Student: The target is a PAS fold-4 domain-containing protein from Bradyrhizobium.

Target sequence: MTSRFQREFETAVTPLLLVDPRPGLHIVESNHAYAAATMIDPSKVAGEKMFDVFPDNPDDPLADGVANLFASLRTVAQTGQPHAMAIQRYDVRSPNGGFVERYWQPLNSPVLNEAGDLAFILHRVVDVTALHVHRVSES

Starting minibinder: QSEAYAKFLKEFLDQASKQFDNMFESLKEEFEKNGETVDEEKLRKELEEIFEQAISEALKLILFLANQ

Computed backbone of the complex, before any changes:
Amino acid sequence: MTSRFQREFETAVTPLLLVDPRPGLHIVESNHAYAAATMIDPSKVAGEKMFDVFPDNPDDPLADGVANLFASLRTVAQTGQPHAMAIQRYDVRSPNGGFVERYWQPLNSPVLNEAGDLAFILHRVVDVTALHVHRVSES
Amino acid sequence: QSEAYAKFLKEFLDQASKQFDNMFESLKEEFEKNGETVDEEKLRKELEEIFEQAISEALKLILFLANQ
Repeated sequence: MTSRFQREFETAVTPLLLVDPRPGLHIVESNHAYAAATMIDPSKVAGEKMFDVFPDNPDDPLADGVANLFASLRTVAQTGQPHAMAIQRYDVRSPNGGFVERYWQPLNSPVLNEAGDLAFILHRVVDVTALHVHRVSES
Repeated sequence: QSEAYAKFLKEFLDQASKQFDNMFESLKEEFEKNGETVDEEKLRKELEEIFEQAISEALKLILFLANQ
């Protein structure tokens, strides 16, 4: 990555995760907004397999966040085209233990290098939990 | 190069528009499931405010190579 790309990635207020598009789907880097939204330490996740860091909530037998996100990321890697996902329930592990209910709107996009090859997948999320959950109580 | 830029821009915006529409319909469906009336204009404005920056920041990074 160039220093200019790195600066734009790090300073964005939107949660962004750079993912290696090769099998394994290792995390390249998390910006601070993504780390805050998912309650991870960004210094500890670089190089890790994405789904080792973000497993499905084991207390939810219907959890399908890993399967759905994996399918979307593979679509981007195979087509070289962006892929917008529907609202995803994907609970995240909190620092005090246990999983916290979360709803996300992910958009996964290719990032090409100067040669035109797929270098990364940009995984952008928006936390829509408050909108999804609270709108029922506010009507 | 210029065609590649236009293709990525078009596909990114198509995907973002689909995501917006799907989010809008999903929320409307959830309100209706609970017997609630939906103010569509207010819901659209709320979704636009939430997603505008997220789309802009992602697009800037996706197109970074084309704008070296």

Tutor: All structures and binding changes here are computed predictions, with no measurement to confirm them.

Student: What do the binder replacements E46Y and I55W do?

Tutor: They bring a large predicted loss. In helix 2, E46 originally grazes the target's L131 and I55 its R124. The variant has no reliable pose, so I cannot tell whether either bulky ring is responsible.

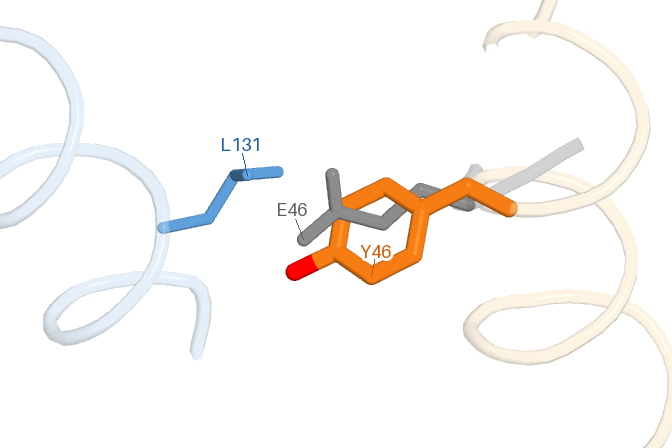
E46Y near the target's L131, with the old side chain gray, the new orange and target residues blue. Only one of the repeated predictions is pictured each time, with dashes for its possible hydrogen bonds; some don't hold up in repeat predictions, and the text doesn't count them.

Student: How about N34M and L65T?

Tutor: The predicted effect is neutral, so the starting design remains the incumbent. Position 34, in helix 1, swaps a faint contact with the target's V136 for one with R135. In helix 2, the smaller T65 leaves the target's L112 for F5 and V111, suggesting some latitude there.

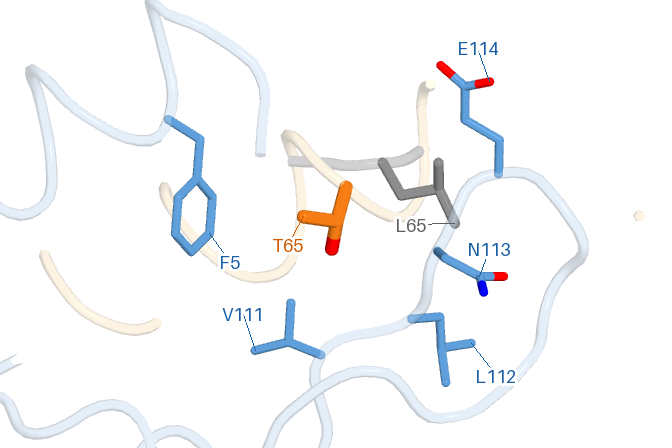
L65T with the target's F5, V111 and L112.

Student: And Q19N with A54L?

Tutor: This variant is predicted to bind worse, and its pose is uncertain. Q19, in helix 1, originally hydrogen-bonds to the target's R124 and the backbone of M85 and P106, which a shorter amide might not reach. Leucine might also crowd the spot where A54, in helix 2, meets that arginine.

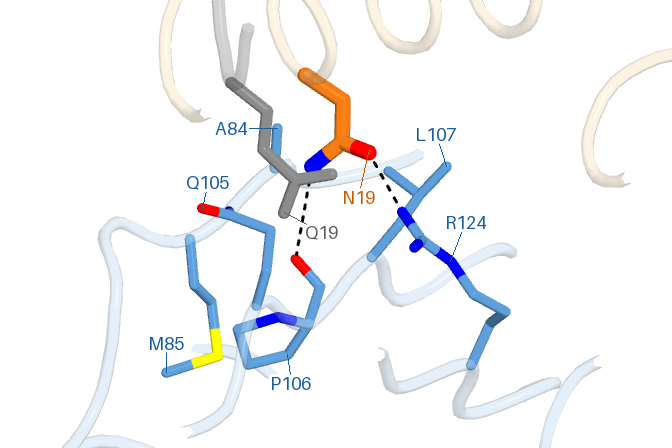
Q19N with the target's M85, P106 and R124.

Student: What about M23L and F64I?

Tutor: A large predicted gain makes this the incumbent. In helix 1, L23 rests on the target's Q105, whereas methionine reached I87, V128 and L131. In helix 2, I64 keeps phenylalanine's contacts with the target's R4 and F5, trading T2 for E8. The compact isoleucine may suit that target helix, but neither replacement is tested alone.

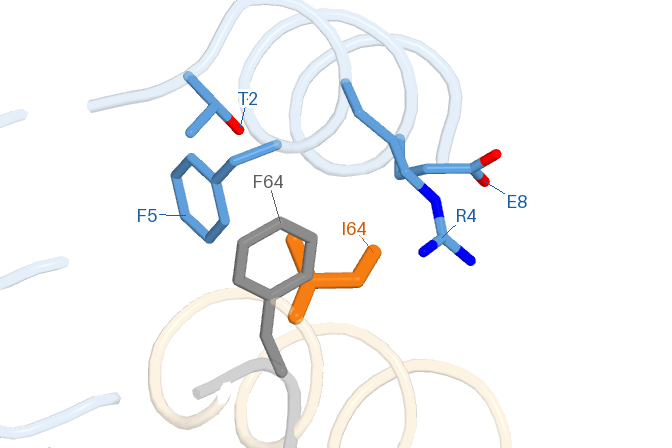
F64I with the target's T2, R4, F5 and E8.

Student: What happens with E36L and K60E?

Tutor: The predicted effect is strongly negative. Loop position 36 makes no lasting contact either way. K60, in helix 2, forms a salt bridge with the target's E8, while glutamate pairs with R4 but puts like charges together at E8. That repulsion plausibly outweighs the new pairing.

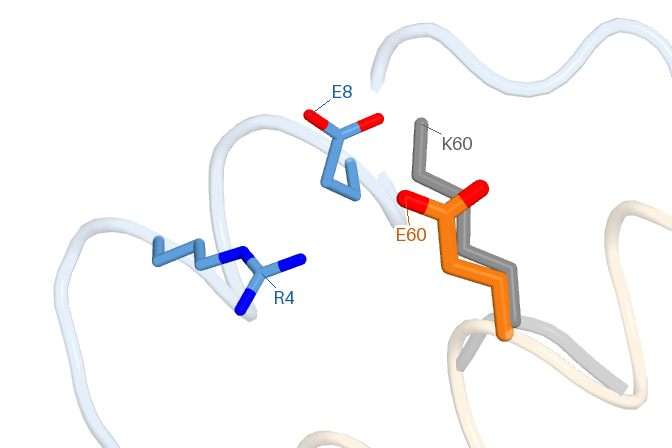
K60E with the target's R4 and E8.

Student: Suppose we take A4L, L13K and E36I.

Tutor: Predicted binding is essentially unchanged, and the incumbent stays. Positions 4 and 13, in helix 1, have no steady hold on the target before or after, and I36 in the loop only brushes its R135.

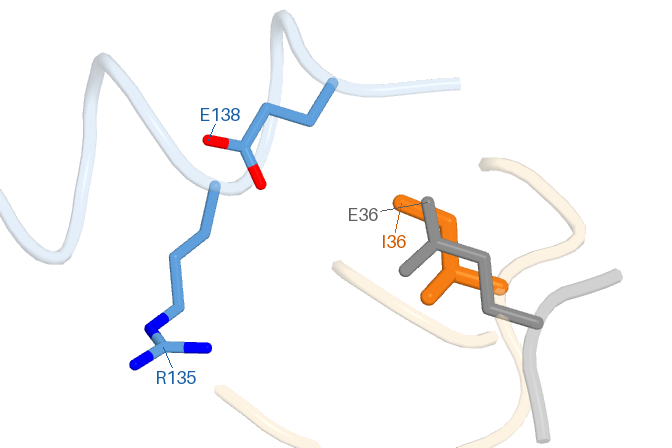
E36I with the target's R135 and E138.

Student: How do I62M and L65M fare?

Tutor: They give a predicted loss. In helix 2, M62 keeps isoleucine's contact with the target's S109 but loses L122, while M65 retains the target's F5 and V111 and exchanges M1 for F120. Flexible methionines may pack less firmly here.

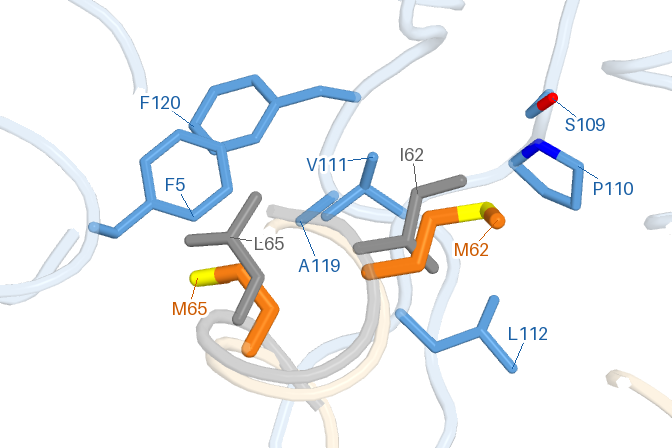
I62M and L65M with the target's F5, S109, V111 and F120.

Student: And S26D with A58V?

Tutor: The prediction is level, so neither is kept. Position 26, in helix 1, stays clear of the target. In helix 2, V58 lies against the target's R124 as alanine does, so slightly more bulk seems tolerated.

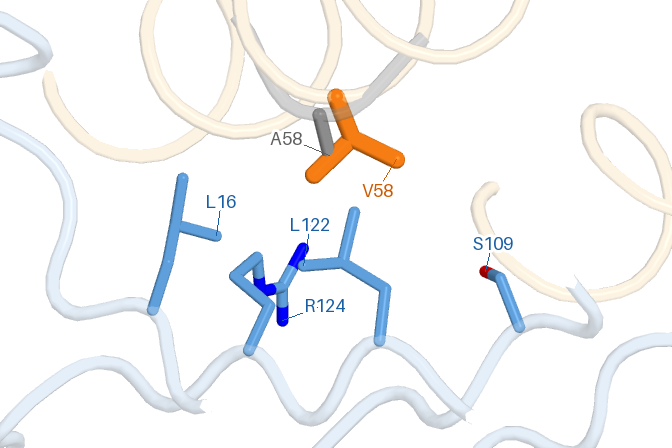
A58V with the target's L122 and R124.

Student: What comes of Q15E, F51L and Q53K?

Tutor: The predicted effect is positive, and all three enter the incumbent. In helix 1, E15 preserves glutamine's packing on the target's P82 and A84 and its hydrogen bond to the A84 backbone, and adds H83. In helix 2, L51 only skims the target's R124 and V126, where phenylalanine sat against Q105 and V126. Position 53 stays on the target's V13. These mixed shifts do not single out a cause.

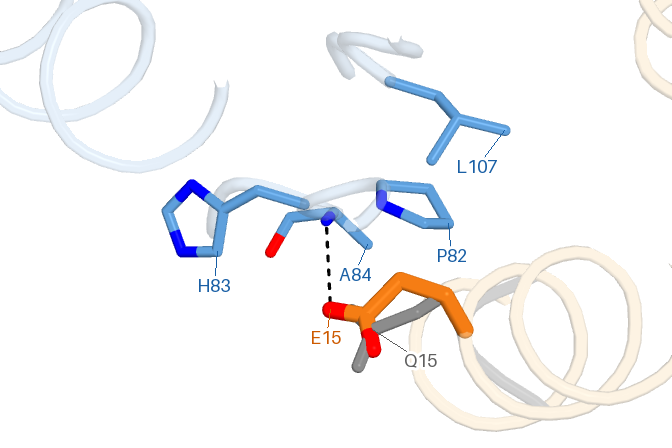
Q15E with the target's P82, H83 and A84.

Student: What about F12W and E57R?

Tutor: The variant is predicted to bind much worse, with no dependable pose. F12, in helix 1, originally leans on the target's L107. E57, in helix 2, hydrogen-bonds to the target's T14 side chain and the backbone of V13 and T14. Arginine cannot accept hydrogen bonds as a carboxylate does, though the larger tryptophan could also be to blame.

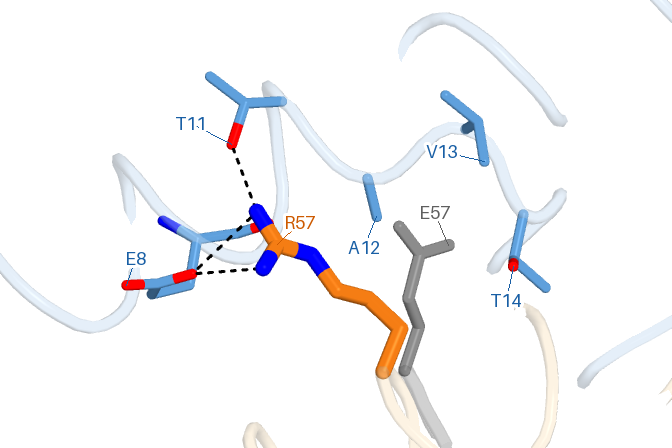
E57R with the target's A12, V13 and T14.

Student: And L61N with L65I?

Tutor: There is a large predicted loss, and the binder cannot be placed with confidence. In the incumbent's helix 2, L61 nestles against the target's F5, E8 and F9, and L65 against M1, F5 and V111. Putting polar asparagine beside those phenylalanines is probably costly, although isoleucine's share is unknown.

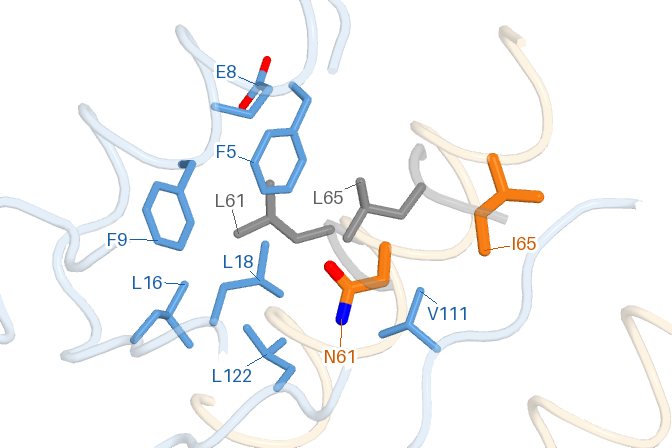
L61N and L65I laid onto the earlier design's pose, with the target's F5, F9 and V111.

Student: What do L23M and A66M do?

Tutor: This variant is predicted to bind better and becomes the incumbent. The restored M23 touches the target's I87, Q105 and V128, just as leucine does by this stage. In helix 2, A66 hardly reaches the target's L112, whereas M66 settles on V111. That added hydrophobic contact may help, and leucine at 23 looks dispensable.

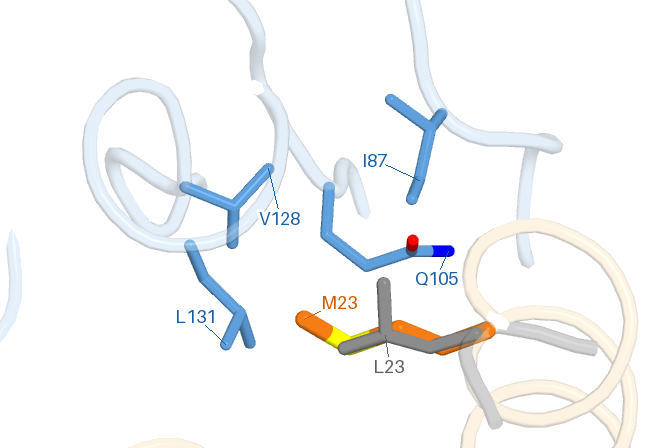
L23M with the target's I87, Q105 and V128.

Student: How about E11I, M23R and E46P?

Tutor: The predicted effect is heavily negative, and no trustworthy pose emerges. Isoleucine removes a polar helix 1 side chain beside the target's Q81 and P82. Arginine brings charge to methionine's site by the target's I87 and V128. Proline could distort helix 2 where E46 grazes the target's L131. Any of these might account for it.

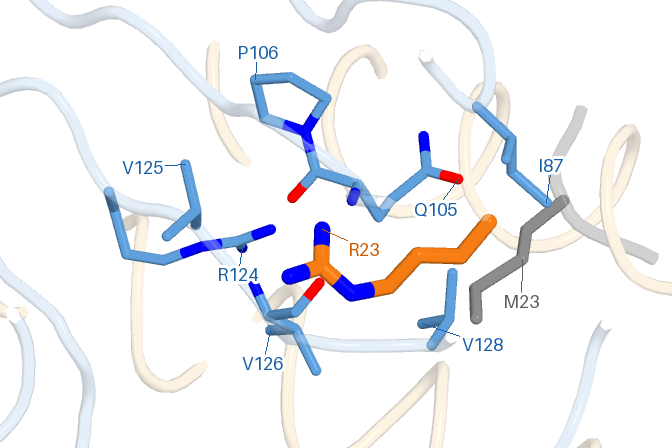
M23R laid onto the earlier design's pose, with the target's I87, Q105 and V128.

Student: What follows from E30S and A54E?

Tutor: A large predicted loss. In helix 1, S30 loosens glutamate's contact with the target's H132. E54 turns alanine's simple packing on the target's R124 into a salt bridge and also reaches T14, but the binder's Q19, L27 and I50 each lose a contact. With A54L also in a losing variant, I suspect this position needs to stay small.

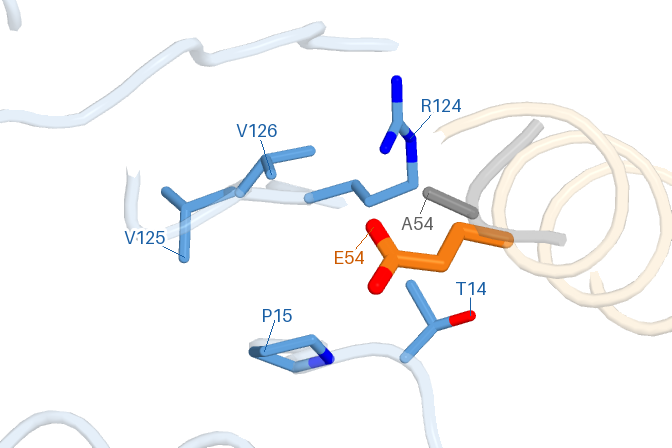
A54E with the target's T14 and R124.

Student: And I55Y with L65F?

Tutor: They yield a predicted gain and join the incumbent. In helix 2, Y55 lies against the target's L107 and R124, where isoleucine only skirted R124. F65 keeps leucine's contacts with the target's M1, F5 and V111, gives up L18, and adds L112, N113, A119 and F120. Both rings appear to fill available space, so the earlier loss with I55W does not rule out aromatics at 55.

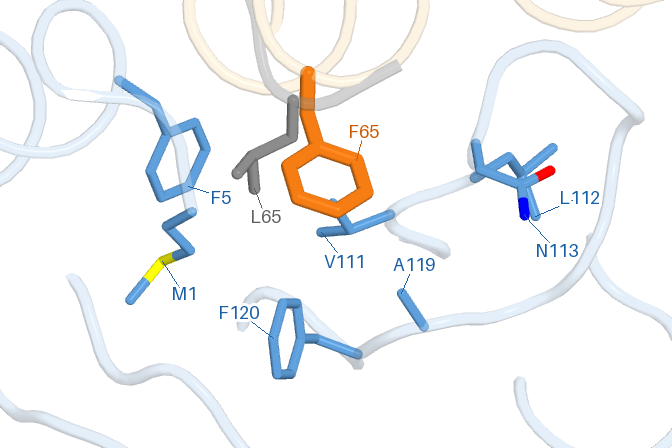
L65F with the target's F5, V111, L112 and F120.

Student: What about Q19E and E30N?

Tutor: No clear change is predicted, so neither is kept. In helix 1, E19 trades glutamine's hydrogen bonds to the target's M85 and P106 backbone for one to Q105 and a salt bridge with R124. N30 bonds to the backbone of the target's H132, where E30 now has no steady contact. These gains and losses may cancel.

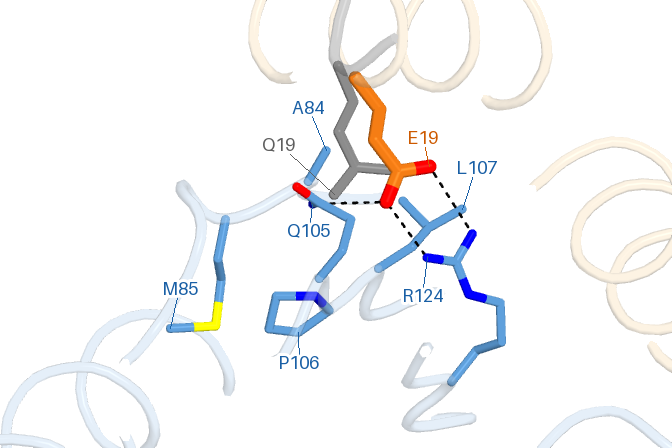
Q19E with the target's M85, Q105, P106 and R124.

Student: Which design comes out best?

Tutor: The incumbent carrying Q15E, F51L, Q53K, I55Y, F64I, L65F and A66M. It has a confidently modelled interface and is predicted to bind far better than the start.

Its sequence: QSEAYAKFLKEFLDEASKQFDNMFESLKEEFEKNGETVDEEKLRKELEEILEKAYSEALKLILIFMNQ

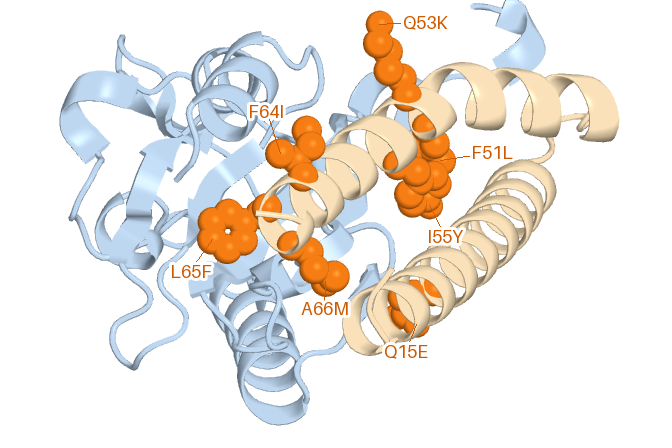
The final complex, with the target pale blue, the binder pale orange and side chains that differ from the start as orange spheres.

Student: So what does this target want from a binder?

Tutor: The predictions favor hydrophobic packing from both helices, though the replacements come in groups, so individual preferences are inferred. Helix 1 puts F8 and F12 by the target's P82, and methionine or leucine at 23 by its I87 and V128. Helix 2 sets L61, I64 and F65 around the target's F5, I62 and M66 by its V111 and L112, and Y55 on its L107 and R124.

Among polar positions, they favor E15 and Q19 bonding to the target's backbone, with glutamate tolerated at 19, along with E57 at the target's T14 and K60 opposite its E8. Small side chains at 54 and 58 suit the approach to the target's R124.

They argue against reversing the charge at 57 or 60, making 23 or 61 polar, enlarging 54, shortening 19 or putting proline within helix 2. A new salt bridge is no guarantee of a predicted gain.